Designing a minibinder against an iron-molybdenum cofactor biosynthesis domain

The target is a dinitrogenase iron-molybdenum cofactor biosynthesis domain-containing protein from Pseudomonadota.

Target sequence: MTVKIAFATSDRRVVDQHFGAAEAFAIYELDENEVRLVEVAEFTETEMDGHEGKLAAKVELLGDCAAVYCNAAGASAIQQLLAKGIQPMRVDEDSPVDELLSGLQKSLCSEPPAWLAKHLKKLRGSDRFAADEEWQE

Starting minibinder, 81 residues: RDEKIEKLYDFFQDNLWDFLKESNEENGWFNPDDPEEGDEFYEENAGAFDPDTFPSTEDALEFLYNFFPDAYEDKIEAVLQ

This is the structural model for those sequences.
């Protein structure tokens, strides 16, 4: 069972962007043992105007992510993320992505934050049926 | 309209601001001492639940479960009891 976490990052090293103005998101899958970069989504040219359309596209791209880490998010971004069950997380500028990922991995082994526990509960319901492949025998 | 969806909408409106304040204590999205910022966050999020857009009560329930933390789960379930 893996969890997808997104970061508003230009270089995959630190969280350095506001959600609405983000040029890129790095999406990782993680579990207790491993962390894997699974997607880098980049946004260019039309990022200045039509923010509501671009905002919806960004939220849609994050689809099944449990959370997105960014330096800031406006009210509209927060609303759209929450409506999709994606937890917006604010961290200070230049917060290290690797440290955030390691902290989340550690919490999976002990006591995850409420938003993560909620997401895992949702996945656990689905994952139980997906694990039926081992049921064949 | 659908009386159950209206009850869920009432729950949403009654609990939205308390939730936004709690979320903001953890994240600091807006300055709670600035009424203009607080009003902007409230008004934008108040529009998230549109009772005319849900095809069923179950869809409206799912929205509330997604939008609010698990701490609200028992309250949400109690709305239709």
């Amino acid at each position: 069972m893996t969890v997808k976490i997104a970061f508003a990052t230009s270089d995959r090293r630190v969280v350095d962007q506001h959600f609405g103005a983000a040029e890129a998101f790095a999406i990782y899958e993680l579990d207790e043992n491993e962390v894997r970069l699974v997607e880098v989504a980049e946004f260019t040219e039309t990022e200045m105007d039509g923010h509501e359309g671009k905002l919806a596209a960004k939220v849609e791209l994050l689809g099944d992510c449990a959370a997105v880490y960014c330096n800031a998010a406006g009210a509209s971004a927060i609303q759209q993320l929450l409506a999709k069950g994606i937890q917006p997380m604010r961290v200070d500028e230049d917060s290290p992505v690797d440290e955030l990922l390691s902290g989340l991995q550690k919490s999976l082994c002990s006591e995850p934050p409420a938003w993560l526990a909620k997401h895992l509960k949702k996945l656990r319901g689905s994952d139980r049926f997906a694990a039926d492949e081992e049921w064949q025998e | 309209r659908d009386e159950k969806i209206e009850k869920l909408y009432d729950f949403f409106q009654d609990n939205l601001w308390d939730f936004l304040k709690e979320s903001n204590e953890e994240n600091g999205w807006f300055n709670p001492d600035d009424p203009e910022e607080g009003d902007e966050f409230y008004e934008e999020n108040a529009g998230a639940f549109d009772p005319d857009t849900f095809p069923s009560t179950e869809d409206a329930l799912e929205f509330l479960y997604n939008f609010f933390p698990d701490a609200y789960e028992d309250k949400i379930e109690a709305v239709l009891q």

The site on the target includes a helix spanning Ala75 to Lys84, neighboring loops, strand residues Cys70 and Gln87 to Arg90, and the helical lysines Lys118, Lys121 and Lys122. All structures and binding changes here are computed by a model, not measured.

Q: Hypothetically, would W29F make the starting design worse or better at binding the target?

A: Worse, the model predicts. The binder's loop residue Trp29 lies against target Cys70, Ala72, Ala73, Ile78, Pro88, Met89 and Arg90, whereas the variant cannot be placed reliably. The smaller ring may give too little grip in this particular design. The start remains the running best.

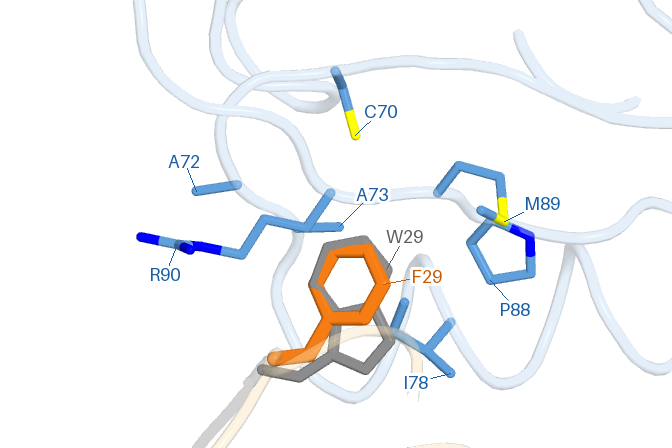
W29F, with the old side chain gray, the new one orange, and target residues including Ile78, Pro88 and Met89 blue. These views use one predicted model apiece and draw its polar contacts as dashes; some don't hold up in repeat predictions, and the text doesn't count them.

Q: Is the E62Q variant predicted to bind the target more tightly than the running best?

A: No, binding is essentially unchanged. Neither glutamate nor glutamine at this helix 3 position keeps contact with the target. Binder Asp70 loses its salt bridge to target Lys121, apparently at little cost. The edit is dropped.

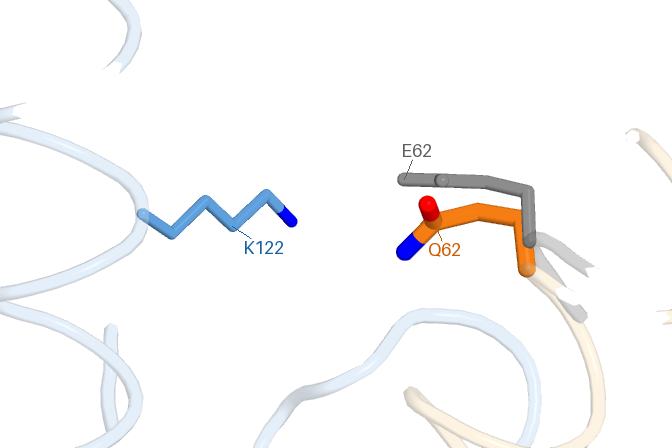
E62Q, shown with target Lys122.

Q: Is the binder expected to bind better with W29M/E44S?

A: No, far worse. The edits replace Trp29 and helix 2's Glu44, which rests on target Ala75 and Ser76 and hydrogen-bonds to the latter. No dependable complex emerges. A flexible methionine may substitute poorly for a flat ring, but either edit could be responsible, and neither is kept.

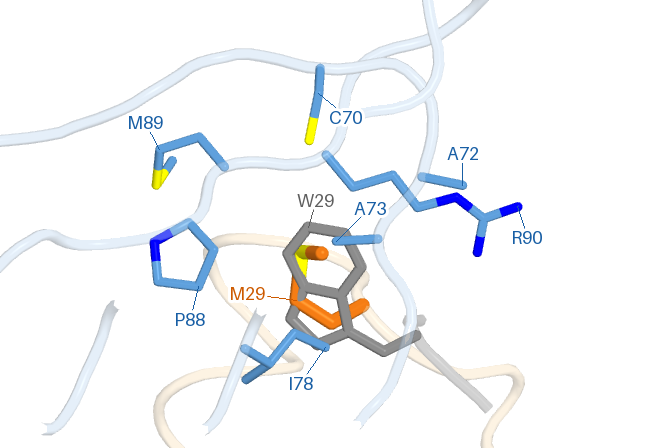
W29M, with target residues including Cys70, Ile78 and Pro88.

Q: Would F19L/E40D make predicted binding worse or better?

A: Neither better nor worse. In binder helix 1, Phe19 meets target Leu82, a contact leucine loses. Position 40 only grazes target Ala75 with either acid, while binder Asn27 gains packing against target Arg90. The Phe19 contact seems dispensable here, and the running best stands.

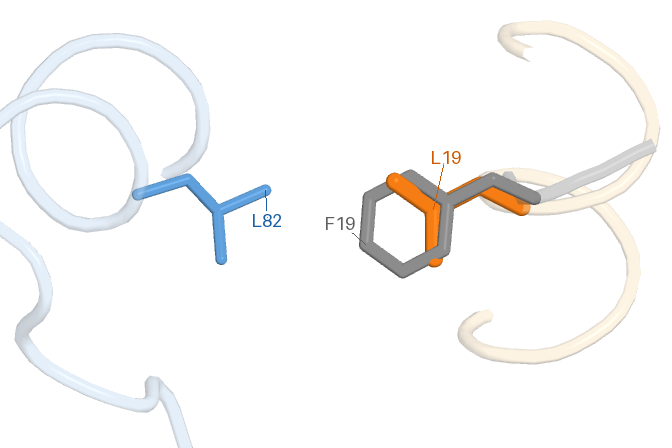
F19L beside target Leu82.

Q: In the model, does the W29L variant bind more tightly than the running best?

A: No; binding is far weaker. Tryptophan's broad contact gives way to an uncertain placement. Leucine is hydrophobic too, so this patch probably needs more than a greasy side chain, perhaps a wide aromatic face. The edit is discarded.

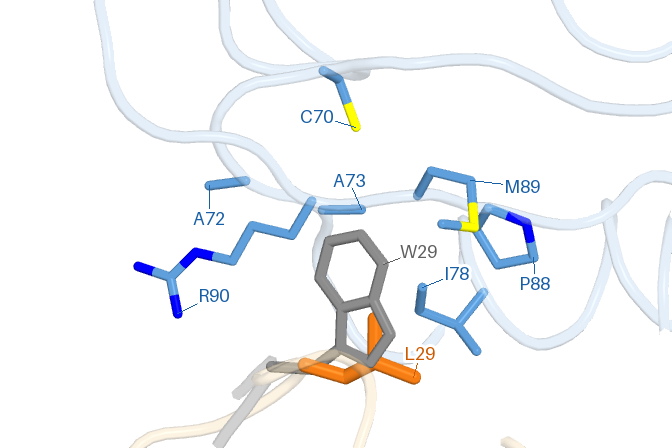
W29L overlaid on the earlier design's pose, with target residues including Ile78, Pro88 and Arg90.

Q: Is the binder predicted to bind better with S23F?

A: Yes, better. Ser23 in helix 1 has no lasting target contact, but phenylalanine reaches target Ile78 and Pro88, plausibly burying more of the nonpolar surface that binder Trp29 also covers. Binder Asn27 trades a hydrogen bond to the backbone of target Arg90 for packing against that residue. S23F enters the running best.

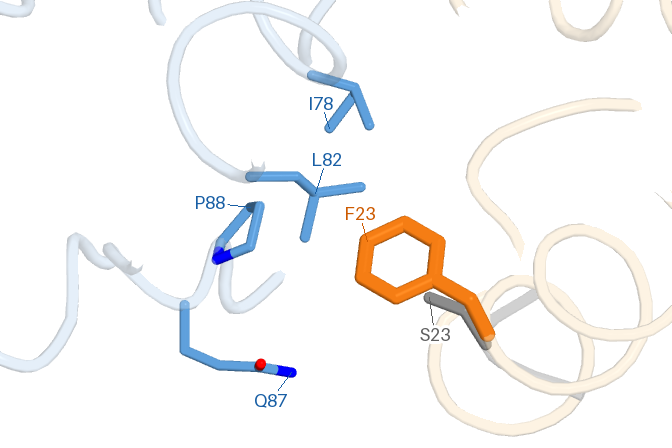
S23F with target Ile78, Leu82, Gln87 and Pro88.

Q: Hypothetically, would N45H make this binder worse or better at binding the target?

A: Neither, by prediction. Asn45 in helix 2 touches target Gln79. Histidine keeps that contact, hydrogen-bonds to the Gln79 backbone and reaches target Ala75 and Ile78. Binder Phe23 and Asn27 also gain interactions. The contacts do not explain why no benefit follows, and the edit is set aside.

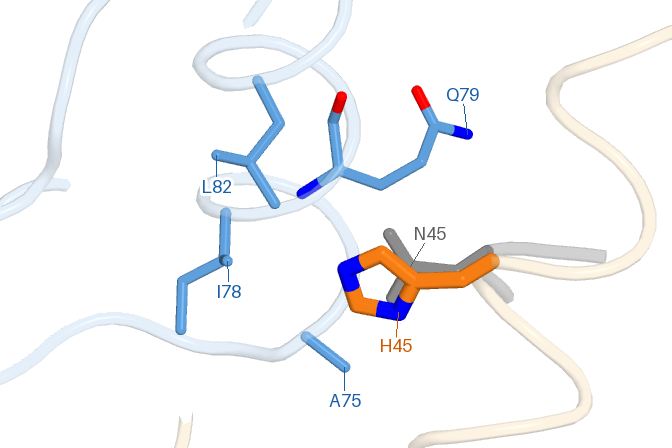
N45H with target Ala75, Ile78, Gln79 and Leu82.

Q: Is the N27I/D70E variant computed to bind more tightly than the running best?

A: No; binding is weaker. Isoleucine lies against target Met89 and Arg90, but the hydrogen bond from the binder's Asn27 backbone to Arg90 disappears. In helix 4, Glu70 preserves the salt bridge to target Lys121 but loses aspartate's packing against target Lys118. Either loss could matter, and both edits are dropped.

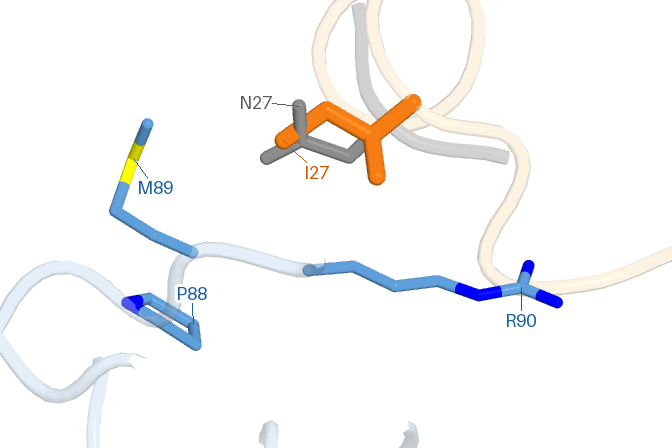
N27I with target Pro88, Met89 and Arg90.

Q: Does the modelled binder bind better with E44D?

A: No, worse. Both acids touch target Ala75 and Ser76, but aspartate bonds to the Ser76 backbone in place of glutamate's hydrogen bond to that residue. The charge no longer sits close to target Glu52, yet the shorter acid may fit poorly against the helix. Glu44 stays.

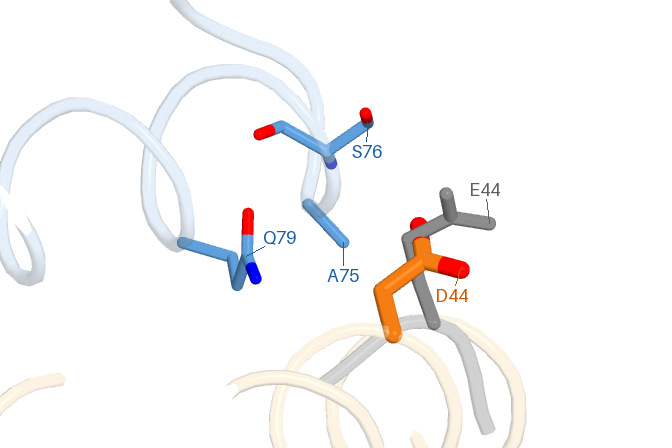
E44D with target Ala75, Ser76 and Gln79.

Q: Would E40T/N45Q make computed binding worse or better?

A: Neither better nor worse. Threonine gives up Glu40's contact with target Ala75. Gln45 still touches target Gln79 and adds hydrogen bonds to the Ala75 and Gln79 backbones, while binder Asn27 and Glu44 gain hydrogen bonds too. Such bonds may merely replace ones to water. Neither edit carries forward.

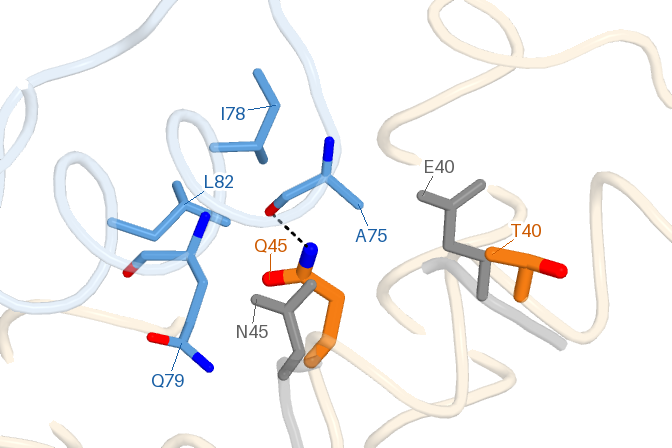
E40T/N45Q with target Ala75, Ile78, Gln79 and Leu82.

Q: Is the N45F/F63V variant expected to bind more tightly than the running best?

A: No; binding is weaker. Phe45 extends that position's reach from target Gln79 to Ile78 and Leu82, but valine in helix 3 loses Phe63's contact with target Ala83. Binder Asn66 also loses its hydrogen bond to target Lys122, though it gains one to the Ala83 backbone. Shrinking Phe63 may outweigh the gains, but this round cannot separate the edits. Both are discarded.

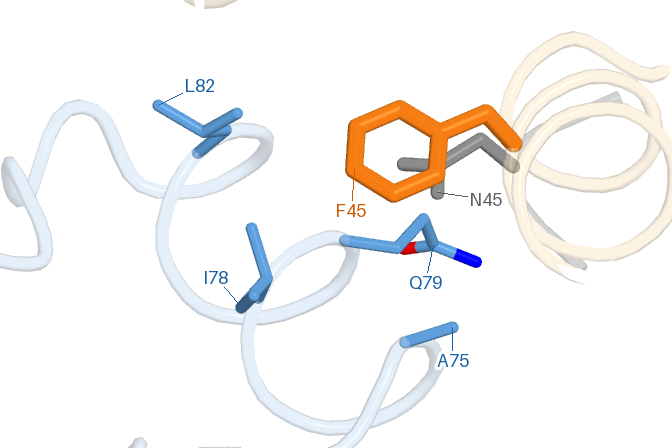
N45F with target Ala75, Ile78, Gln79 and Leu82.

Q: Is the binder predicted to bind better with F68N?

A: No, far worse. Loop residue Phe68 hydrogen-bonds to target Lys118 through its backbone, and with asparagine the model finds no convincing bound arrangement. Asparagine has the same backbone atoms, so the ring may matter by supporting the binder's own shape. Phe68 is retained.

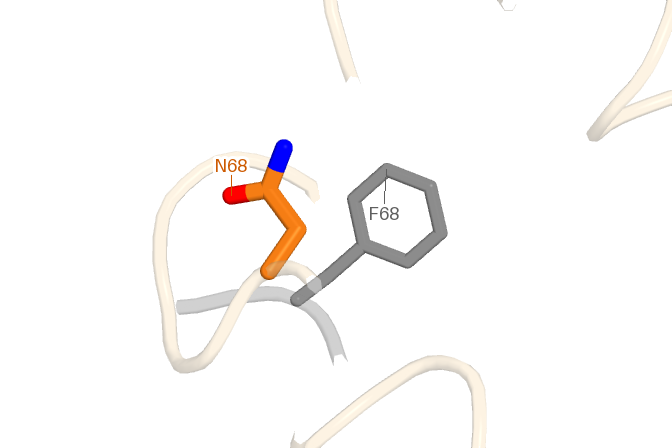
F68N overlaid on the earlier design's pose, with no target residue near enough to draw.

Q: Hypothetically, would G28I make this binder worse or better at binding the target?

A: Neither, according to the model. Loop residue Gly28 only brushes target Arg90, while Ile28 hydrogen-bonds to it through the binder backbone. Neighboring Asn27 swaps one hydrogen bond with Arg90 for another. The added side chain finds no packing on the target, and the edit is dropped.

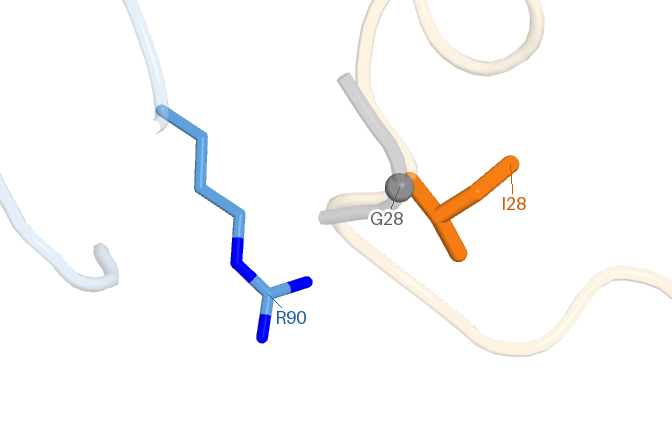
G28I beside target Arg90.

Q: In the model, does the F41V variant bind more tightly than the running best?

A: No; binding is weaker. Phe41 in helix 2 covers target Gly74, Ala75 and Ile78, whereas valine reaches only Ala75. Binder Asn27 also loses its packing against target Arg90. The small glycine and alanine likely leave room that a ring fills better. Phe41 stays.

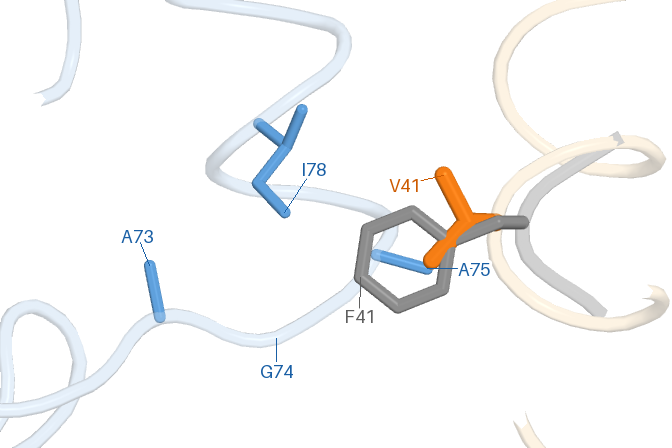
F41V with target Ala73, Gly74, Ala75 and Ile78.

Q: Is the binder expected to bind better with F68E/P69Y?

A: No, far worse. Before the edits, Phe68's backbone bonds to target Lys118 and Pro69 skims the same lysine; afterward, the binder's placement is unreliable. This fits a structural role for Phe68, although losing the rigid proline could also unsettle the loop. Neither edit is kept.

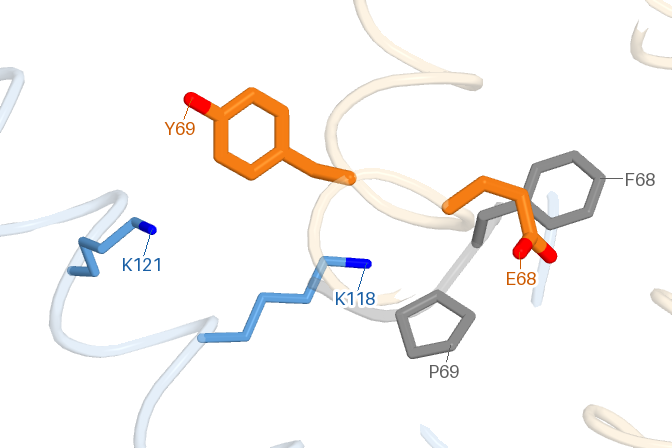
F68E/P69Y overlaid on the earlier design's pose, with target Lys118 and Lys121.

Q: Would W29F/E44V make predicted binding worse or better?

A: Better. Phe29 meets all the target residues that tryptophan does. Val44 keeps contact with target Ala75 and Ser76, gives up the Ser76 hydrogen bond and reaches Gln79, while binder Asn27 stops packing against target Arg90. Removing a negative charge near target Glu52 and adding nonpolar surface may both help. W29F alone harms the starting design, so Phe23, Val44 or both may make the smaller ring workable. Neither edit can take sole credit, and both join the running best.

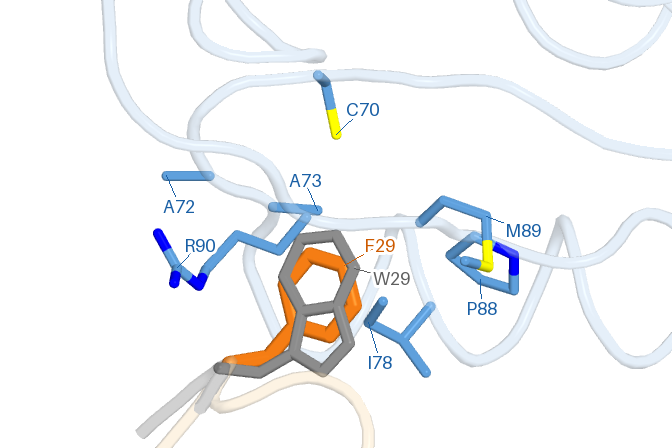
W29F, with target residues including Cys70, Ile78, Pro88 and Met89.

Q: Is the N24G variant computed to bind more tightly than the running best?

A: Yes, it binds more tightly. Neither asparagine nor glycine at this helix 1 position holds a contact with the target, so the contacts leave the gain unexplained. The edit is kept.

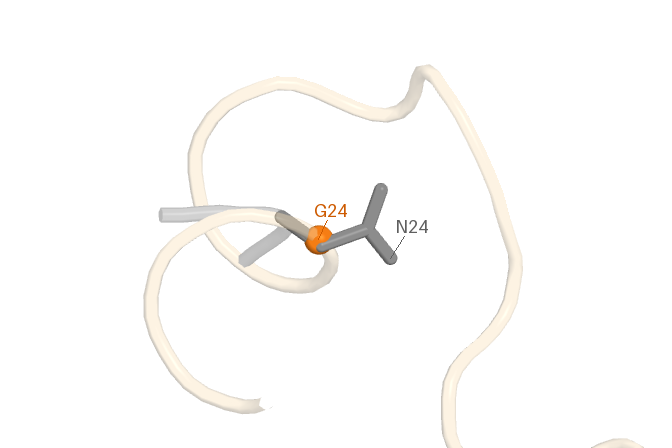
N24G, with no target residue near enough to draw.

The overall best design carries S23F/N24G/W29F/E44V. It has a confidently modelled interface and is predicted to bind far better than the start.

Final sequence: RDEKIEKLYDFFQDNLWDFLKEFGEENGFFNPDDPEEGDEFYEVNAGAFDPDTFPSTEDALEFLYNFFPDAYEDKIEAVLQ

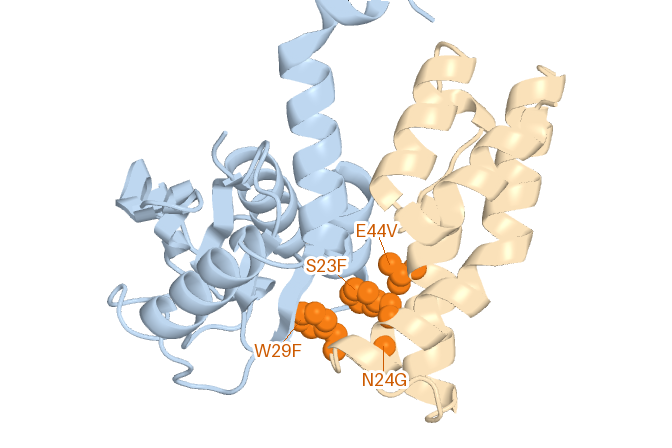
The whole final complex, with the target pale blue, the binder pale orange, and side chains that differ from the start as orange spheres.

The predictions favor aromatic side chains at binder positions 23, 29 and 41, gathered around target Ile78 and the nearby loop and strand surface. Position 29 takes tryptophan, or phenylalanine in the company of Phe23 and Val44. Valine at 44, alongside Phe29, suits the surface at target Ala75 and Ser76, and glycine is favored at 24 for unclear reasons. Near the target's lysines, the favored design keeps Phe68, backbone hydrogen bonds to target Lys118, and acidic Asp70 and Glu73 facing target Lys121.

The predictions argue against leucine at binder position 29, valine at 41, aspartate at 44 and polar replacements for Phe68. Extra contacts at position 45 bring no evident gain, so a busier interface is not always predicted to be a tighter one.